Q: The target is procollagen-lysine,2-oxoglutarate 5-dioxygenase 3: MGRAWHCCQGLSAHCAQDSRLAGGYENVPTVDIHMKQVGYEDQWLQLLRTYVGPMTEKLFPGYHTKTRAVMNFVVRYRPDEQPSLRPHHDSSTFTLNVALNHKGLDYEGGGCRFLRYDCVVSAPRKGWGLLHPGRLTHYHEGLPTTRGTRYIMVSFVDP

The starting nanobody, numbered sequentially, is: QVQLQESGGGLVQAGGSLRLSCAASGSIDLIIAMGWYRQAPGKQRELVAHSFLDRYPSYADSVKGRFTISRDNAKNTVYLQMNSLKPEDTAVYYCNALQLLETLRFRQYWGQGTQVTVSS

The two are predicted to dock like this:
């Protein structure tokens, strides 16, 4: 089994409710990306094979993934909408979150807390991503966006 | 709302090099991906190179090691450096961009194309 993400710092904030993808992003504006309709499926699959596949093999030895996106969507976080996401598991083998805009310029706050480890991963810079297992030990929450508008792209990656 | 203008195509001998440019103008906020496609006569348009968020280039197998995609964010311009050109690289090359709109929808844009001809 590969190593879980290690955290050095975390703020204690627990929410007992789980969320599902279709309902797990309640009141957070999201868009399911129909990659074929926008003509981006081949490009996205190529990216997953190029970057995510080798990364998961290296970080989580013994897992195999065909690097297929089960679901792709964009999430918009704002203080005057829904700034955060309740604790949940993802229905993915691996979840990729990629920052689409600039922390510190376009928004403040955000990030992800893994409750089992009490581990906070700060919202990364634009173009950086967070890759984590979706289930079992990686119960997590989306931390509040406190100012501005945060956009992330999320892919649920299949084994 | 986004206009793409390609330049840099032309005629070149096999083994030579060309550099394509694609300048984006208009409402260019949240362009999350830019790339190059090509279409040879009688063939389907195919992906050549693609850059997601100016950080994650990827390439078709047929051009790996010969072509390099790069971007100048100050100029909103993407480049395709094409080295060791072969006659099979002859095609019309199209620039493409994918934009996230504030309505949480995606929109694709295409340039008009620039001809690359590689003589044997």
């Amino acid at each position: 089994m590969g190593r879980a993400w290690h955290c050095c710092q975390g703020l204690s904030a627990h929410c007992a409710q789980d969320s599902r993808l279709a309902g797990g992003y309640e009141n957070v504006p999201t868009v399911d990306i129909h990659m074929k309709q926008v003509g981006y499926e081949d490009q996205w699959l190529q990216l997953l094979r190029t970057y995510v596949g080798p990364m998961t093999e290296k970080l989580f030895p013994g897992y195999h993934t065909k690097t297929r996106a089960v679901m792709n969507f964009v999430v918009r976080y704002r203080p005057d909408e829904q700034p955060s996401l309740r604790p949940h598991h993802d229905s993915s083998t691996f979840t990729l979150n990629v920052a689409l805009n600039h922390k510190g310029l376009d928004y403040e706050g955000g990030g992800c807390r893994f409750l089992r480890y009490d581990c906070v991963v700060s919202a990364p810079r634009k173009g950086w991503g967070l890759l984590h297992p979706g289930r079992l030990t990686h119960y997590h929450e989306g931390l509040p966006t406190t100012r501005g508008t945060r956009y992330i792209m999320v892919s649920f990656v299949d084994p | 709302q986004v206009q793409l203008q390609e330049s840099g195509g032309g005629l070149v001998q096999a083994g030579g090099s060309l550099r394509l440019s694609c300048a984006a103008s208009g409402s260019i906020d949240l362009i999350i991906a830019m790339g190059w496609y090509r279409q040879a006569p009688g063939k389907q348009r195919e992906l050549v190179a693609h850059s997601f968020l100016d950080r994650y280039p990827s390439y078709a197998d047929s051009v790996k090691g010969r072509f390099t995609i790069s971007r100048d964010n100050a100029k909103n311009t993407v480049y395709l450096q094409m080295n060791s050109l072969k006659p099979e690289d002859t095609a019309v090359y199209y620039c493409n961009a994918l934009q996230l709109l504030e309505t949480l929808r995606f929109r694709q844009y295409w340039g008009q194309g620039t001809q690359v001809t590689v003589s044997s």

A: All structures and binding effects here are computed; none are measured.

Q: Suppose R55L were present. Would the nanobody become a poorer binder?

A: No, it is predicted to be about as good as before. In CDR2, Arg55 hydrogen-bonds to the backbone of target Lys126 and rests against Gly127 and Trp128, but lies near the like-charged Arg125. Leucine keeps only the Gly127 contact, so relief from repulsion may offset the losses. The edit is dropped.

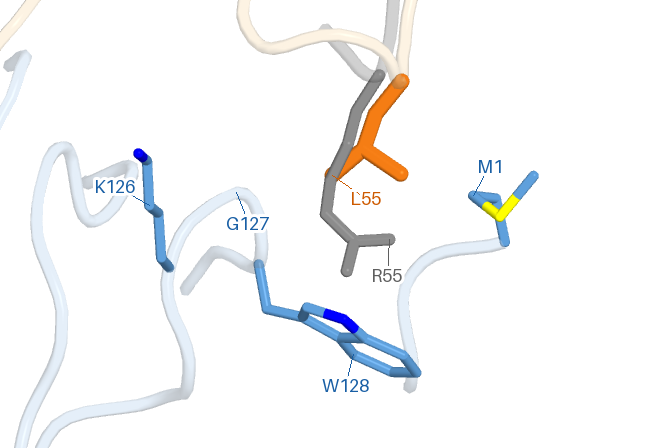
R55L near target Lys126, Gly127 and Trp128, with the old side chain gray, the new one orange and target residues blue. In every panel, a dashed line is a polar contact in that particular model; the text goes by what most predictions agree on, which may be fewer bonds.

Q: Tell me if E102Q compromises binding.

A: No, predicted binding is intact. This CDR3 residue hydrogen-bonds to target Arg76 through its own backbone, which glutamine does equally well. The working design stays the starting one.

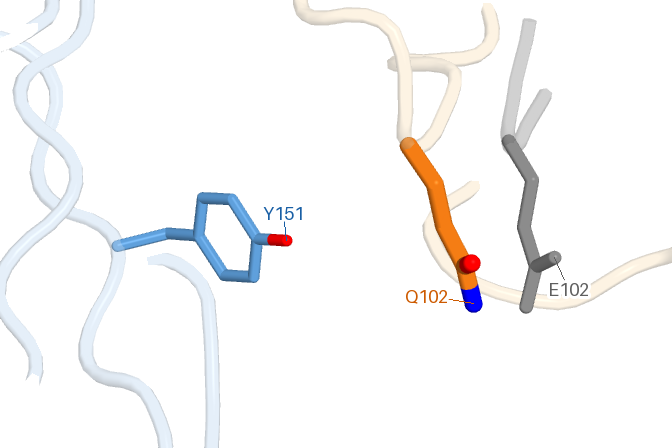
E102Q, shown with target Tyr151.

Q: True or false: F52Y makes the nanobody a weaker binder.

A: False; its modelled binding barely shifts. Phe52 in CDR2 nestles among the target's Trp44, Leu47, Val98 and Met153. Tyrosine keeps the first two and trades the others for target Tyr40, which also gains a hydrogen bond from binder Asn96. The site seems to accommodate either ring, and phenylalanine stays.

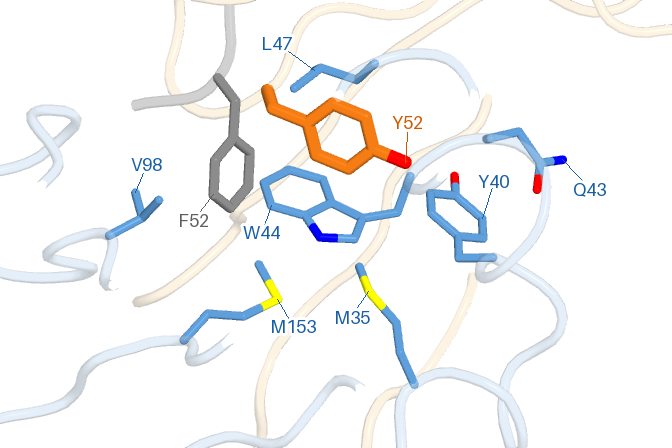
F52Y among target Tyr40, Trp44, Leu47, Val98 and Met153.

Q: What does Y56Q/L104E do to affinity for the target?

A: It sharply reduces predicted affinity, and is discarded. Tyr56 in CDR2 lies against target Leu47, Tyr51 and Gly127 and hydrogen-bonds to the Gly127 backbone; glutamine retains only Tyr51. In CDR3, Leu104 touches target Pro29, Val31, Arg76 and Tyr151, whereas glutamate engages just Arg76, with a salt bridge and a hydrogen bond. These apparently cannot make up for the lost packing, though the two edits' shares are unknown.

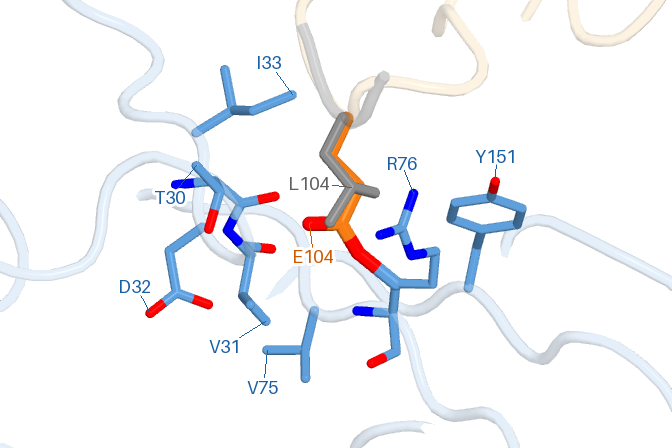
L104E near target Val31, Arg76 and Tyr151.

Q: Classify the effect of R55T/P57I on binding as increased, decreased or unchanged.

A: Essentially unchanged, by prediction. Thr55 gives up target Lys126 and Trp128 but hydrogen-bonds to the Gly127 backbone. Nearby in CDR2, isoleucine preserves the bond from position 57's backbone to target Tyr51, which needs no particular side chain. Neither edit is kept.

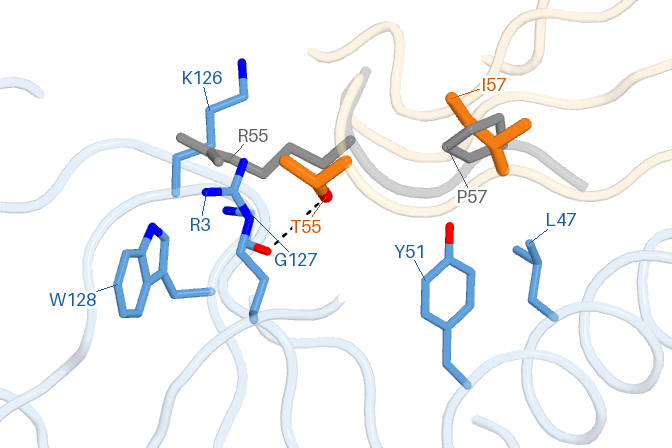
R55T/P57I near target Tyr51, Lys126, Gly127 and Trp128.

Q: Suppose the nanobody carried E102P. Would it bind more poorly?

A: No, it is expected to bind about as well. The backbone bond to target Arg76 survives. Proline has no amide hydrogen to donate, so the bond presumably uses its carbonyl. The edit is not adopted.

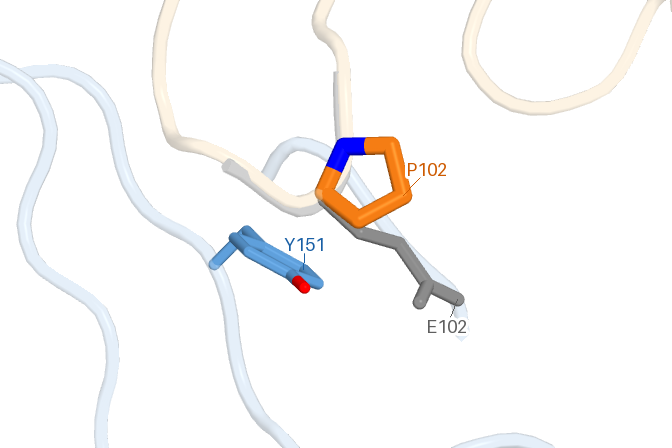
E102P, shown with target Tyr151.

Q: Does Y59Q compromise binding?

A: No, computed binding holds. Tyr59, at the end of CDR2, reaches target Gln46 through a backbone hydrogen bond, and glutamine does the same. The ring seems to add little, and the working design is unchanged.

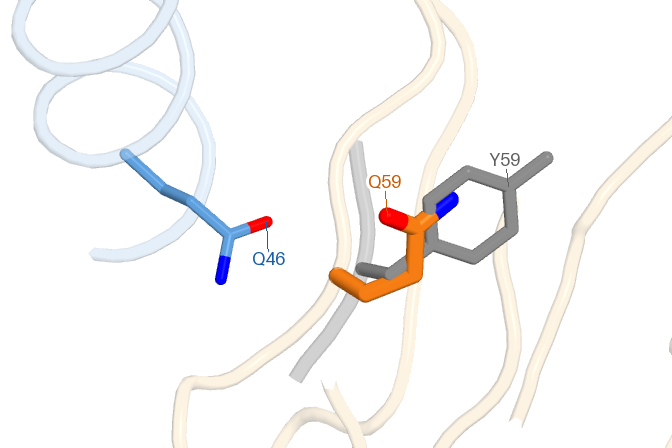
Y59Q beside target Gln46.

Q: True or false: P57D/F106T weakens binding.

A: False; the prediction hardly moves. Asp57 maintains the backbone bond to target Tyr51. In CDR3, Phe106 covers target Ile33, Val74 and Met153, while the smaller threonine touches Val38 instead. Binder Phe52 gains contacts with target Tyr40 and Leu100, which may compensate, but the contacts do not clearly explain this tolerance. The pair is set aside.

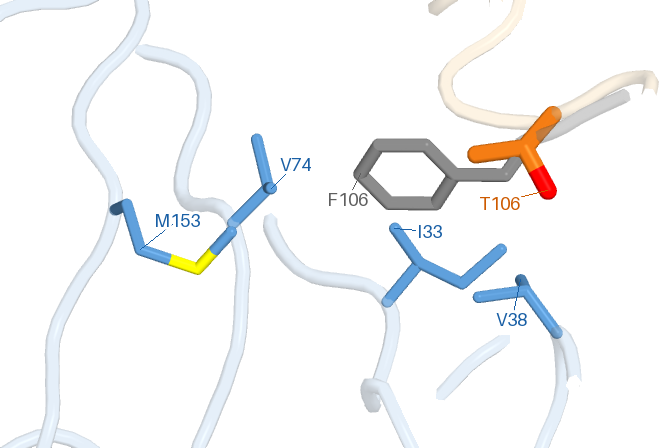
F106T among target Ile33, Val38, Val74 and Met153.

Q: What does Y56R do to affinity?

A: It reduces predicted affinity, so tyrosine stays. Like glutamine earlier, arginine holds on to target Tyr51 but loses Leu47 and Gly127, including the hydrogen bond. With this edit isolated, the inference is firmer: the spot suits a flat aromatic ring with a hydroxyl better than a flexible polar chain.

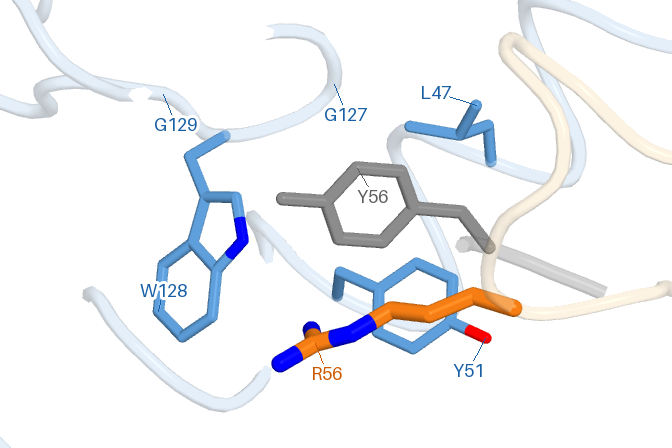
Y56R near target Leu47, Tyr51 and Gly127.

Q: Is binding increased, decreased or unchanged by S58G?

A: Increased, in the prediction. Ser58 in CDR2 touches and hydrogen-bonds to target Gln46, which glycine only grazes. However, binder His50 now bonds to Gln46, while Phe52 gains target Tyr40 and Phe106 gains Val38. Removing the side chain may let its neighbours settle more favorably. S58G enters the working design.

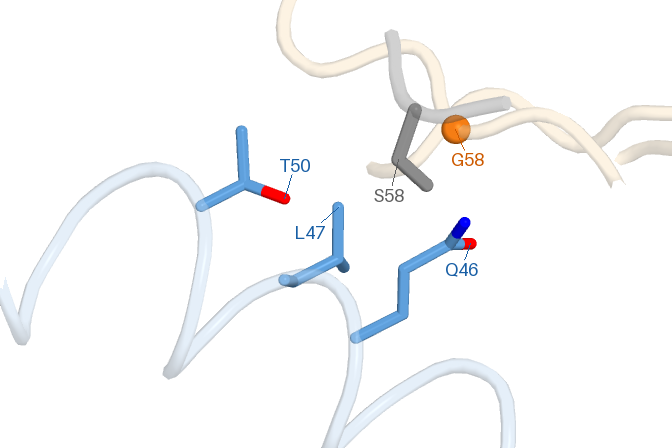
S58G beside target Gln46, Leu47 and Thr50.

Q: Suppose R55V/P57K were added. Would the result be a poorer binder?

A: No, a better one is predicted. Val55 only brushes target Tyr51 and Gly127, leaving Trp128, and Lys57 keeps the backbone bond to Tyr51. Around them, binder Phe52 gains target Leu100, Tyr56 gains Leu47 and Leu104 gains Asp32, while Leu53 loses Gly127. The loop may sit better, but neither edit can be credited alone, and earlier replacements at these positions brought no gain. Both join the working design.

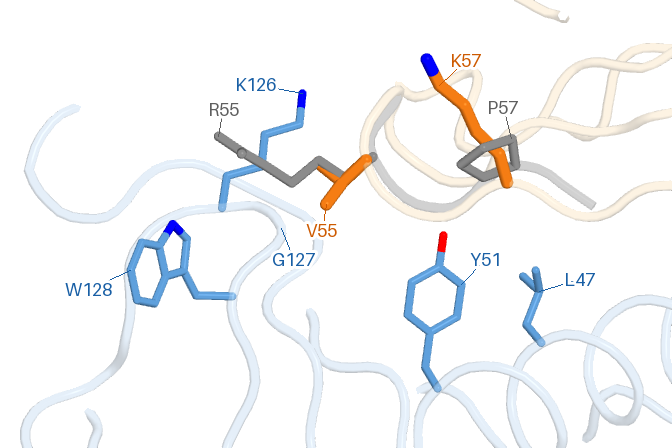
R55V/P57K near target Leu47, Tyr51, Gly127 and Trp128.

Q: Tell me if E102P compromises binding in this new background.

A: No, modelled binding is again intact. The backbone bond to target Arg76 persists, consistent with the main chain doing the work here. Glu102 stays.

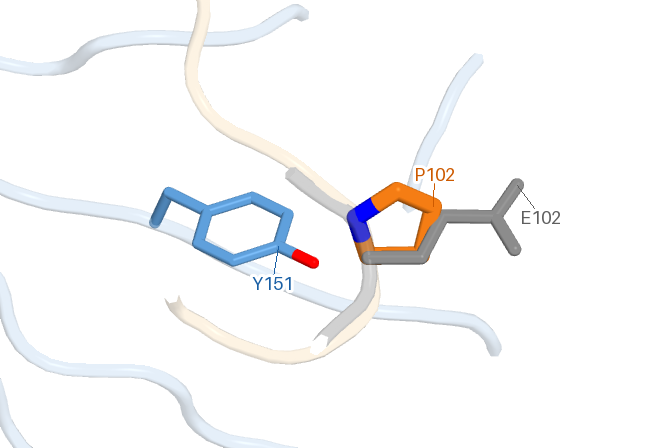
E102P in the updated working design, shown with target Tyr151.

Q: True or false: A33I makes the nanobody a weaker binder.

A: False, it is predicted to become stronger. In CDR1, both alanine and isoleucine touch target Tyr40, but the larger hydrophobic side chain probably fills the space against that ring better. Binder Ile32 also gains target Leu100, and Tyr56 gains Val98. The binder's framework Leu47 loses target Gln43, and its Gln108 loses a bond to the Val38 backbone. A33I is carried forward.

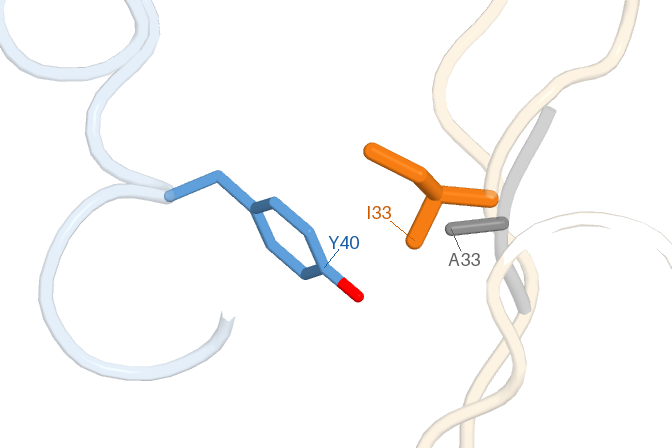
A33I beside target Tyr40.

Q: What happens to affinity with L53D?

A: Predicted affinity falls steeply. Leu53 in CDR2 lies against target Leu100. Aspartate abandons it for Lys126 and Gly127, bonding to the latter's backbone. Binder Phe52 gains target Val98 but loses Tyr40 and Leu47, and Tyr56 also loses Leu47. A charge here seems to disturb the loop's hydrophobic packing, at a cost one hydrogen bond cannot repay. Leucine stays.

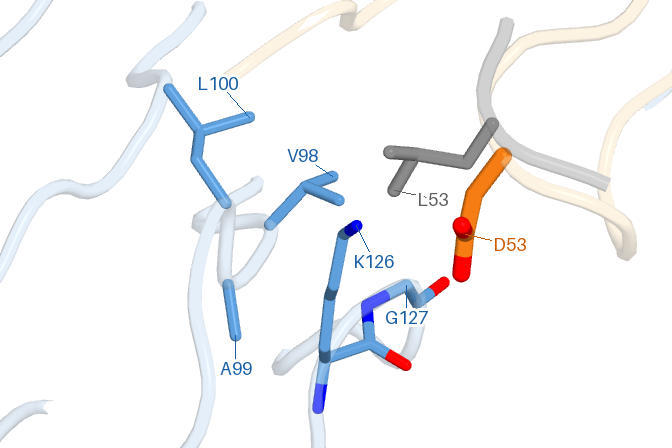
L53D near target Leu100, Lys126 and Gly127.

Q: Classify the effect of L100A/E102D on binding.

A: Greatly decreased, by prediction, and the nanobody shifts on the target. In CDR3, binder Leu100 rests on target Tyr151, whereas alanine scarcely reaches Val74. Glu102, which in the working design now has a salt bridge to target Arg78, loses both that and its backbone bond to Arg76 on becoming aspartate. Binder Phe52 and Tyr56 lose packing too. Earlier tolerance at 102 casts suspicion on L100A, but neither edit is isolated. Both are dropped.

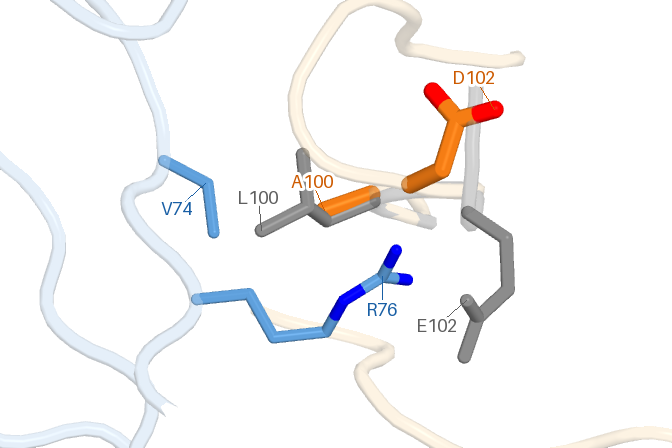
L100A/E102D near target Val74 and Arg76, with the old binder laid onto the new pose.

Q: Which design is best overall?

A: The one carrying A33I/R55V/P57K/S58G, predicted to bind far better than the start, with a confidently modelled interface: QVQLQESGGGLVQAGGSLRLSCAASGSIDLIIIMGWYRQAPGKQRELVAHSFLDVYKGYADSVKGRFTISRDNAKNTVYLQMNSLKPEDTAVYYCNALQLLETLRFRQYWGQGTQVTVSS

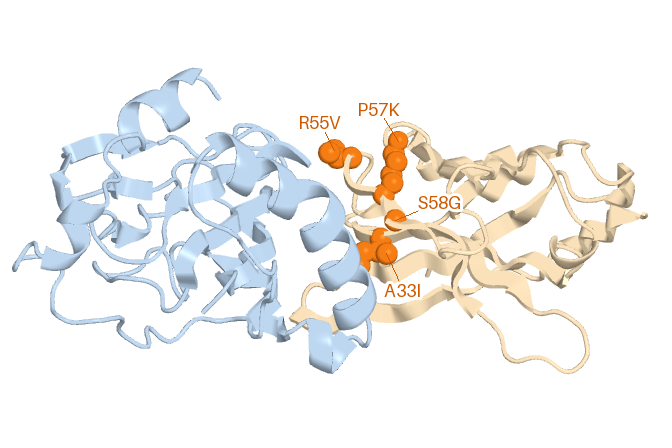
The final complex, with the target pale blue, the binder pale orange and side chains that differ from the start as orange spheres.

Q: What does this target want from a binder?

A: The predictions favor hydrophobic packing in two areas. One spans the target's helical Tyr40, Trp44, Leu47 and Tyr51 and its loop residue Leu100. There the binder does best with isoleucine at 33, an aromatic ring at 52, leucine at 53 and tyrosine at 56. Glycine at 58 is favored, with His50 bonding to target Tyr40 and Gln46, as is Val55 paired with Lys57.

The other area surrounds target Val31, Ile33, Arg76 and Tyr151. It appears to suit leucines at binder positions 100 and 104, though both were changed only alongside other edits. Phe106 packs nearby but seems more replaceable. Binder positions 57, 59 and 102 bond through their backbones and accept different side chains, with aspartate at 102 in doubt.

The predictions argue against charge at 53, flexible polar residues at 56 and, less certainly, shrinking 100 or charging 104. In these designs, a new hydrogen bond or salt bridge does not rescue a large loss of hydrophobic contact.